# Mutations in a nanobody designed against a HigA2-like protein

Target, HigA2-like helix-turn-helix domain-containing protein: MSDEIYGSVWDALADTEQEAANLKARSALLFEIRKAVQGWGLSQEGAAKRLGLTRPRTNDLLRGKLAKFSLDALVNIAAAARLEIEIRVKDAA

Starting nanobody, numbered sequentially along the chain: QVQLQESGGGLVQPGGSLRLSCAASGDISNIIVAGWYRQSPGKQRELVATIINDSLVLHVYSVKGRFTISRENAKNAWYLQMNSLKPEDTGVYYCHAKRFGGPESWGQGTQVTVSS

This is the structural model for those sequences.
Amino acid sequence: MSDEIYGSVWDALADTEQEAANLKARSALLFEIRKAVQGWGLSQEGAAKRLGLTRPRTNDLLRGKLAKFSLDALVNIAAAARLEIEIRVKDAA
Amino acid sequence: QVQLQESGGGLVQPGGSLRLSCAASGDISNIIVAGWYRQSPGKQRELVATIINDSLVLHVYSVKGRFTISRENAKNAWYLQMNSLKPEDTGVYYCHAKRFGGPESWGQGTQVTVSS
């Protein structure tokens, strides 16, 4: 096996791991935001007004359309929902 | 199925402190949300604080600077240190978890009462 084939496998694993980390973070953050917004007991229009979003954007959020939301967007929406975010960075053990 | 067990609740005077503990067992692989919710009398259950993917902490504004969440992956446990407690913090506190690709799980709740 050449070093190029082996290196390609490692590159693919790294890309998959990075994509998986991003997906997990966005999925969990979207999940918690949806729960908070649903807990308000507001109409879709009322939730949209409180979040400062359009109704279609709010519908995407409440339906959990993860592909429509970047991590940056979810951080901004969390702030609009009065959720504080703290980032903890740890060295690999 | 993830099983969750809370401990550490109780009665405390305003300004006091409590530390809640959550022990997780069962199918505990890939827990990406590990946190705490509370339900005050007459209100819906609300998020207090949660750790997402071991790197993001979300908490409601009302507990900022007073509550600290931490997680010990080696012990499959997470904790809520509650300082400067106020009467409005009174409620049932629920341990909460979600596995990536799996259902969320809840503990049975532990009562926290802040009263003089």

All structures and effects on binding described here were computed, and none was measured.

Variant 1. D54A and L58F together were predicted to diminish binding sharply, so the starting nanobody remained the working design. Binder Asp54 had only grazed target Arg88, whereas Leu58 had rested against target Leu29, Glu32 and Ile85. The variant could not be placed reliably. A rigid ring may have crowded the site of Leu58, although neither mutation was tested alone.

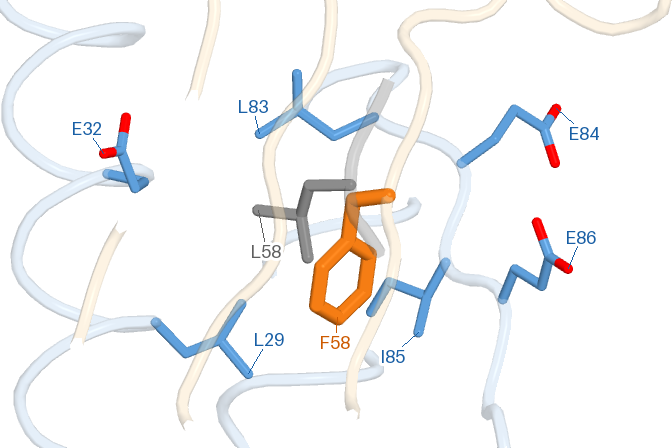
L58F near target Leu29, Glu32 and Ile85, with the old side chain gray, the new one orange and target residues blue. In every panel, a dashed line is a polar contact in that particular model; a bond that most other predictions lack is treated as absent in the text.

Variant 2. S55F left predicted affinity essentially unchanged and was not kept. Serine and phenylalanine at this CDR2 position made the same main-chain hydrogen bond with target Arg88, an interaction that does not directly involve the side chain.

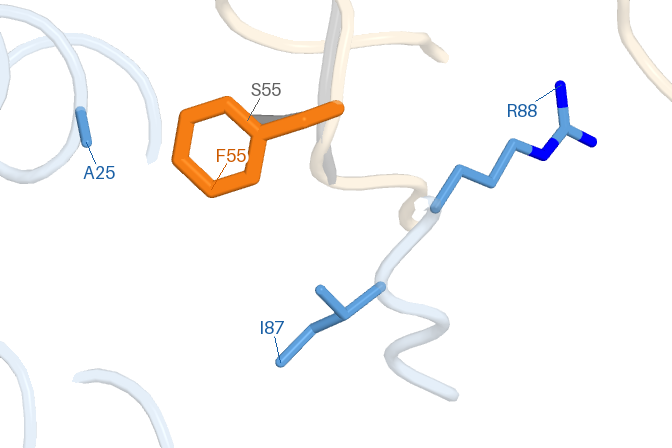
S55F beside target Ala25, Ile87 and Arg88.

Variant 3. N53L gave a much poorer predicted binder. Asn53 of CDR2 had brushed target Ala21, Lys24 and Ala25, and with leucine no dependable binding mode emerged. Such light contacts did not explain so large a loss.

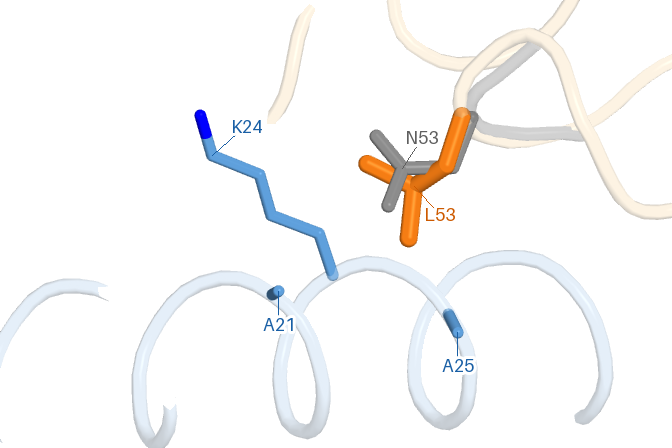
N53L with target Ala21, Lys24 and Ala25.

Variant 4. The CDR3 pair F100I and E104K was expected to hurt binding severely. Phe100 had lain against target Leu23 and Lys24, while Glu104 had contacted target Phe31 and formed a salt bridge with Lys35. The new complex was uncertain. Repulsion between lysines, loss of the aromatic surface, or both could have been responsible.

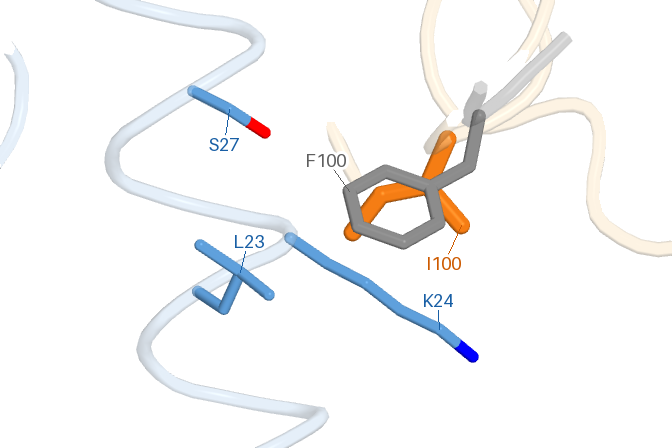
F100I near target Leu23, Lys24 and Ser27.

Variant 5. With H96N, predicted affinity fell steeply. His96 of CDR3 had made only marginal contact with target Phe31 and Glu32, yet the variant had no well-defined position on the target. The histidine may have supported the loop, but its contacts gave no clear explanation.

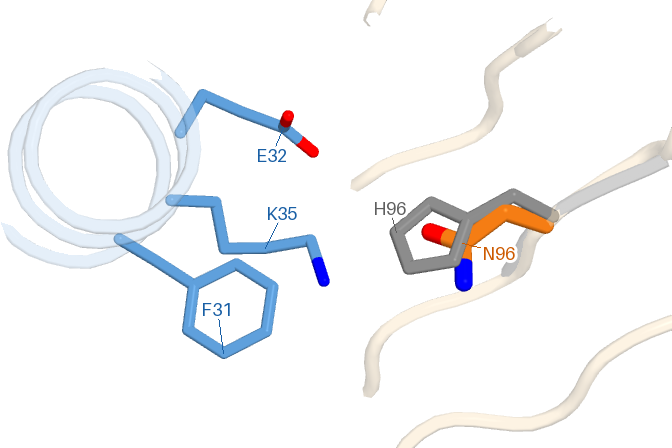
H96N beside target Phe31, Glu32 and Lys35.

Variant 6. I32E, T50I and L58M together improved the modelled interface and entered the working design. Binder Met58 kept the leucine's contacts with target Leu29, Glu32 and Ile85 and also reached Ile33 and Leu83, suggesting that a long, flexible side chain suited this hydrophobic patch between helix and strand. Binder Ile50 met target Glu32, as threonine had, while the binder's new Glu32 retained contact with target Ala28 but not Lys24. Elsewhere, binder Val60 gained packing against target Leu83, Tyr61 a main-chain hydrogen bond with target Arg82, and His96 a hydrogen bond to target Glu32. Binder Asn30 lost its bond to target Lys24. No single mutation could be credited.

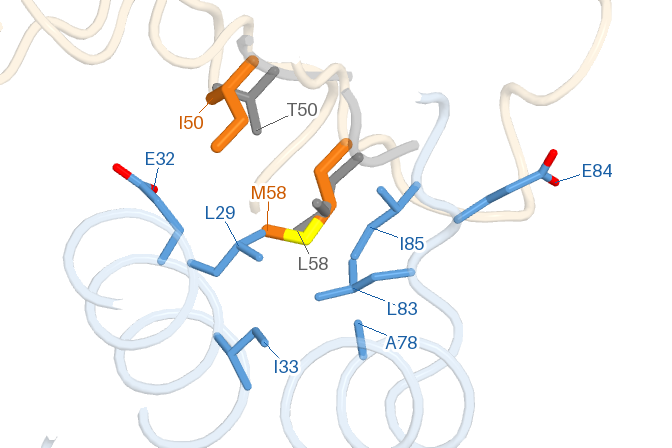
L58M and T50I among target Leu29, Glu32, Ile33, Leu83 and Ile85.

Variant 7. S55G was predicted to diminish binding greatly relative to the new working design. Binder Ser55 had bonded to target Arg88 through its main chain, and no reliable complex was found with glycine. Added flexibility may have loosened that pairing.

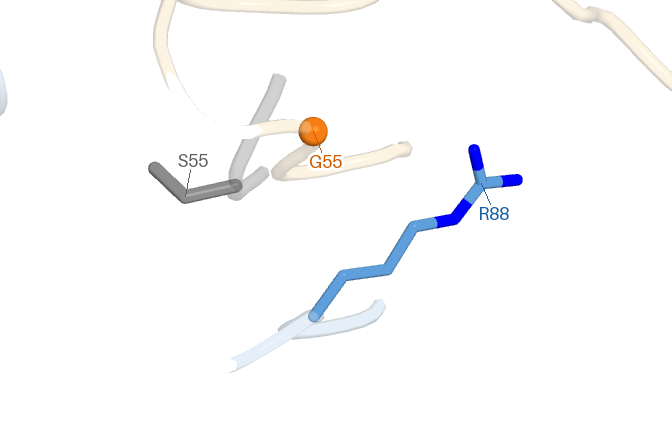
S55G next to target Arg88.

Variant 8. After H59D, the modelled interface deteriorated markedly. Binder His59 had both paired with the backbone of target Glu84 and leaned against that residue. The variant's placement was uncertain, plausibly because aspartate brought a negative charge close to the glutamate.

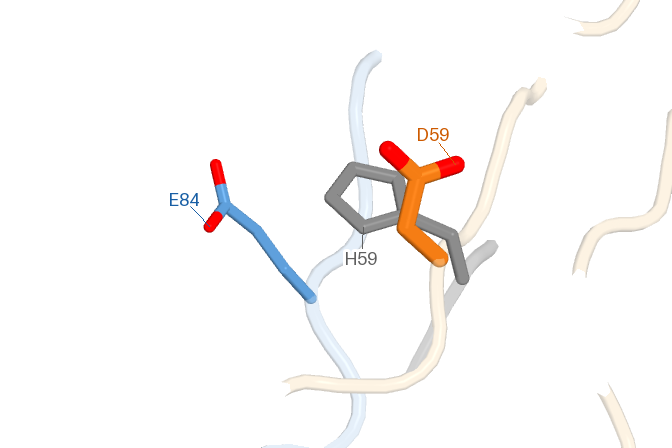
H59D next to target Glu84.

Variant 9. L56I was predicted to boost binding and was carried forward. In the working design, Leu56 had packed against target Leu29 and Ile85, whereas Ile56 only skimmed these and Ala25, Glu86 and Ile87. The contacts did not account for the gain, though β-branched isoleucine may have favored the extended backbone of this part of CDR2.

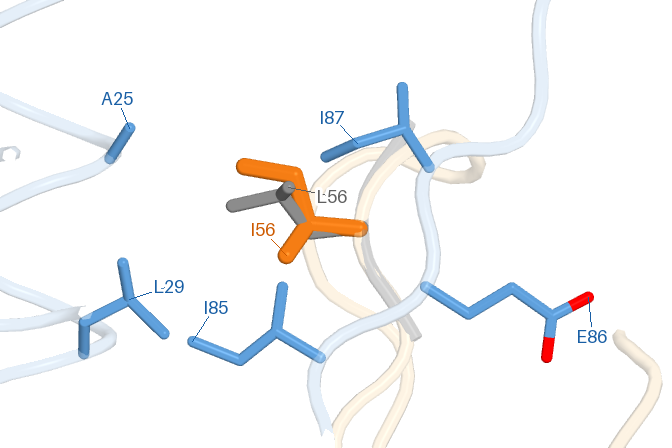
L56I near target Ala25, Leu29, Ile85 and Ile87.

Variant 10. V57T was expected to hurt binding substantially. Binder Val57 had paired with the backbone of target Glu86 and rested on Arg88, and the variant could not be positioned with confidence. Because threonine has nearly the shape of valine, its polarity was a likely cause.

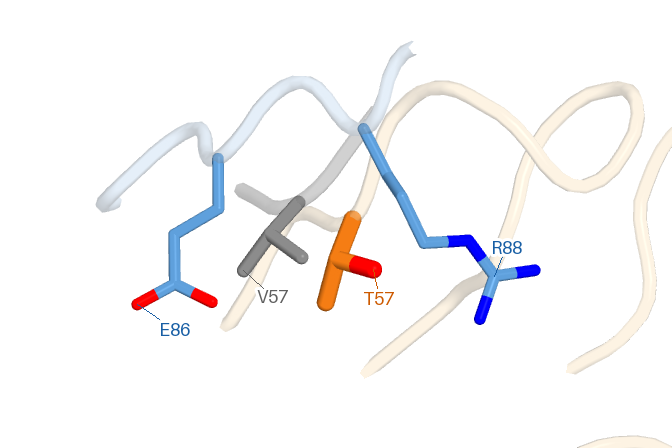
V57T with target Glu86 and Arg88.

Variant 11. Combining D54K with H59E produced a far poorer predicted binder. Lys54 lost the aspartate's faint contacts with target Arg88 and Lys90. Glu59 lost the histidine's main-chain bond and packing with target Glu84, which it now only grazed. This was consistent with the charge repulsion proposed for H59D, although D54K may have contributed.

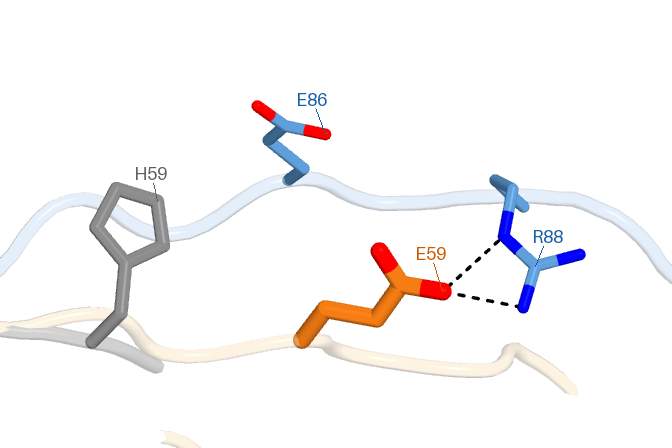
H59E with target Glu86 and Arg88.

Variant 12. When I51L, D54R and V57I were introduced together, predicted affinity dropped sharply. Leu51 and Arg54 stayed at the fringe of the interface near target Arg88, and Ile57 preserved valine's interactions with target Glu86 and Arg88. Binder Met58 regained contact with target Leu29, while His96 stopped packing against target Glu32. These small shifts left the result unexplained.

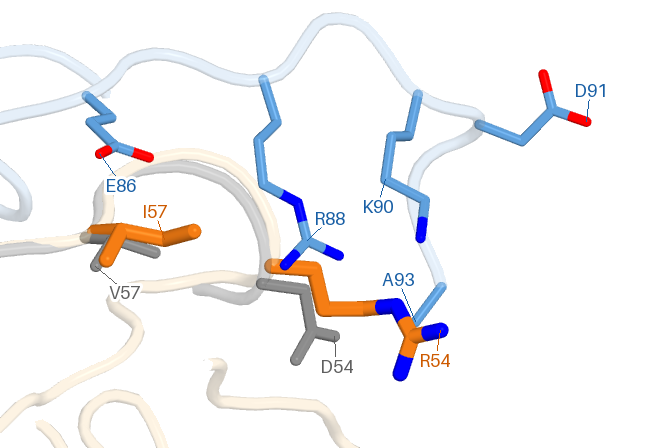
V57I and D54R near target Glu86, Arg88 and Lys90.

Variant 13. V33P, in CDR1, was expected to help binding and joined the working design. Proline covered target Ala28 and Glu32 just as valine had. Around it, binder Asn30 recovered its hydrogen bond to target Lys24, and Tyr37 and Met58 gained packing against target Glu32 and Leu29, respectively. Packing was lost between binder Glu32 and target Lys24, and between binder His96 and target Glu32. Proline may have held the loop in a shape suited to the target helix.

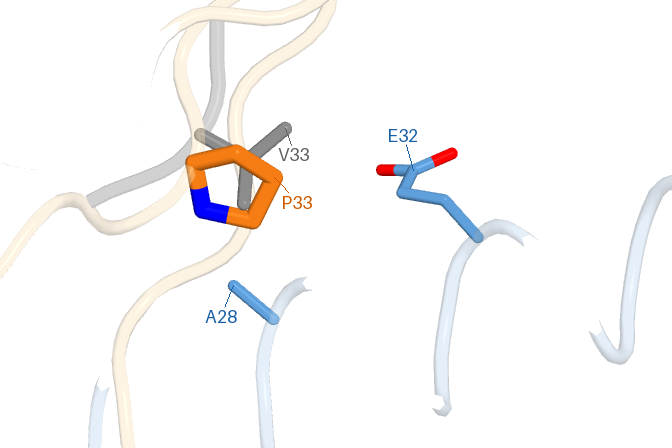
V33P beside target Ala28 and Glu32.

Variant 14. With N53L and S55F together, predicted affinity rose, and both were retained. Asn53 had by now no consistent target contact, whereas Leu53 settled against target Ala21, a small nonpolar partner. Phe55 kept the main-chain bond with target Arg88, and binder His59 lost packing against target Glu86. Singly, in the starting nanobody, N53L had been strongly unfavorable and S55F neutral, so the benefit presumably depended on their pairing or on the mutations acquired since.

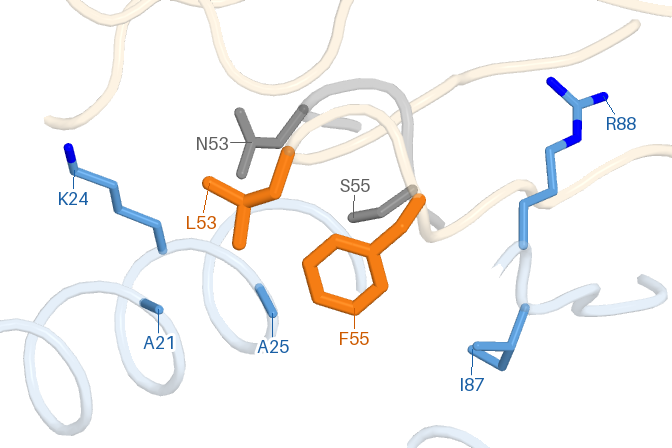
S55F and N53L near target Ala21, Ala25, Ile87 and Arg88.

Variant 15. A34E with V57A made the modelled interface deteriorate severely. Binder Ala34 had made no lasting target contact, Val57 had paired with target Glu86, and the variant yielded no trustworthy complex. Glu34 may have disturbed the nanobody's core, or Ala57 may have weakened the CDR2 strand.

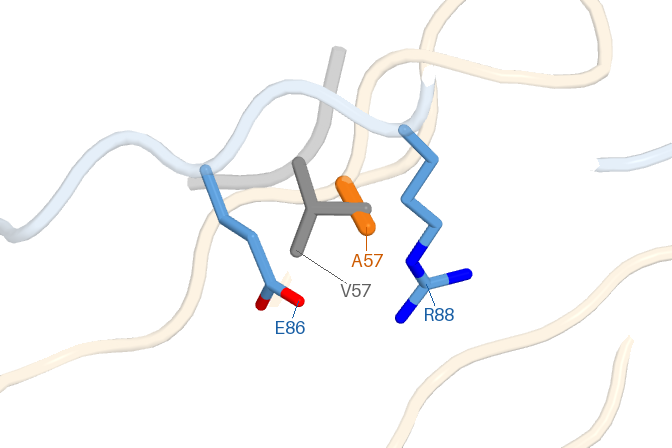
V57A with target Glu86 and Arg88.

Variant 16. The binder mutations E32K and P33Y were predicted to diminish binding drastically. Binder Glu32 had lightly touched target Lys24 and Ala28, and Pro33 had sat against target Ala28 and Glu32. The new arrangement was uncertain. Tyrosine may have been too bulky for the helix face, and target Lys24 may have repelled the added lysine.

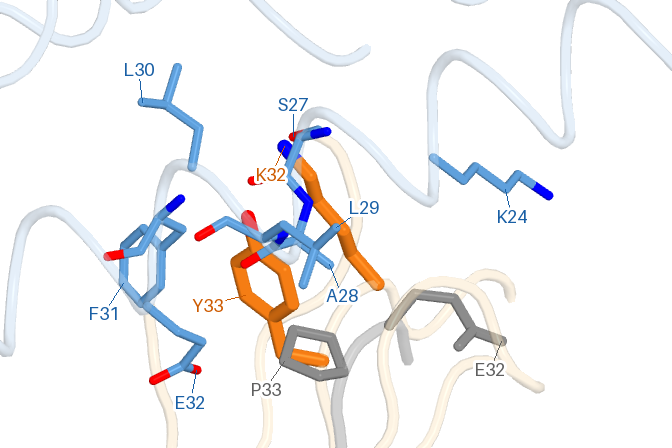
P33Y and E32K near target Lys24, Ala28 and Glu32.

Variant 17. E32D made the nanobody a much poorer predicted binder and was discarded. Aspartate lost the glutamate's slight contacts with target Lys24 and Ala28, while framework Gln44 came against target Gly39. Since the charge was unchanged, side-chain reach or loop conformation may have mattered, though the contacts hardly explained the size of the loss.

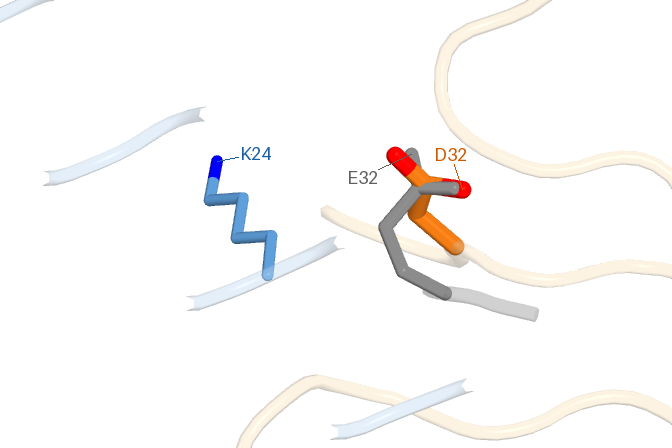
E32D near target Lys24.

Variant 14 was the best design overall, and a far better predicted binder than the starting nanobody. It carried I32E, V33P, T50I, N53L, S55F, L56I and L58M, and its interface was modelled with confidence.

Final sequence: QVQLQESGGGLVQPGGSLRLSCAASGDISNIEPAGWYRQSPGKQRELVAIIILDFIVMHVYSVKGRFTISRENAKNAWYLQMNSLKPEDTGVYYCHAKRFGGPESWGQGTQVTVSS

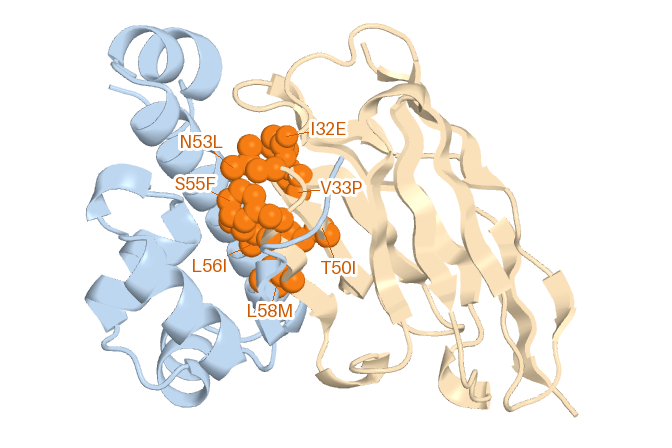
The whole final complex, with the target pale blue, the binder pale orange and side chains that differ from the start as orange spheres.

The predictions favored a binder that paired its backbone with the target's strand while covering the adjacent helix. Binder Phe55, Val57, His59 and Tyr61 made main-chain bonds with target Arg88, Glu86, Glu84 and Arg82, respectively, and binder Lys64 added a salt bridge to target Glu84. This segment did best with nonpolar, β-branched residues at 56 and 57 and histidine at 59, and it accepted serine or phenylalanine at 55. Flexible Met58, introduced alongside other mutations, reached the hydrophobic patch between strand and helix.

Along the helix, the favored design used nonpolar side chains at Pro33, Ile50, Ile52 and, depending on context, Leu53. Binder Tyr37 and His96 hydrogen-bonded to target Glu32, aromatic Phe100 covered target Leu23, Lys24 and Ser27, and acidic Glu104 paired with target Lys35. The predictions argued against binder Asp32, Gly55, Thr57, Asn96 and an acidic residue at 59. Aromatic rings at 33 or 58, glutamate at 34 and charge reversal at 104 also appeared unfavorable, but were tested only in combinations.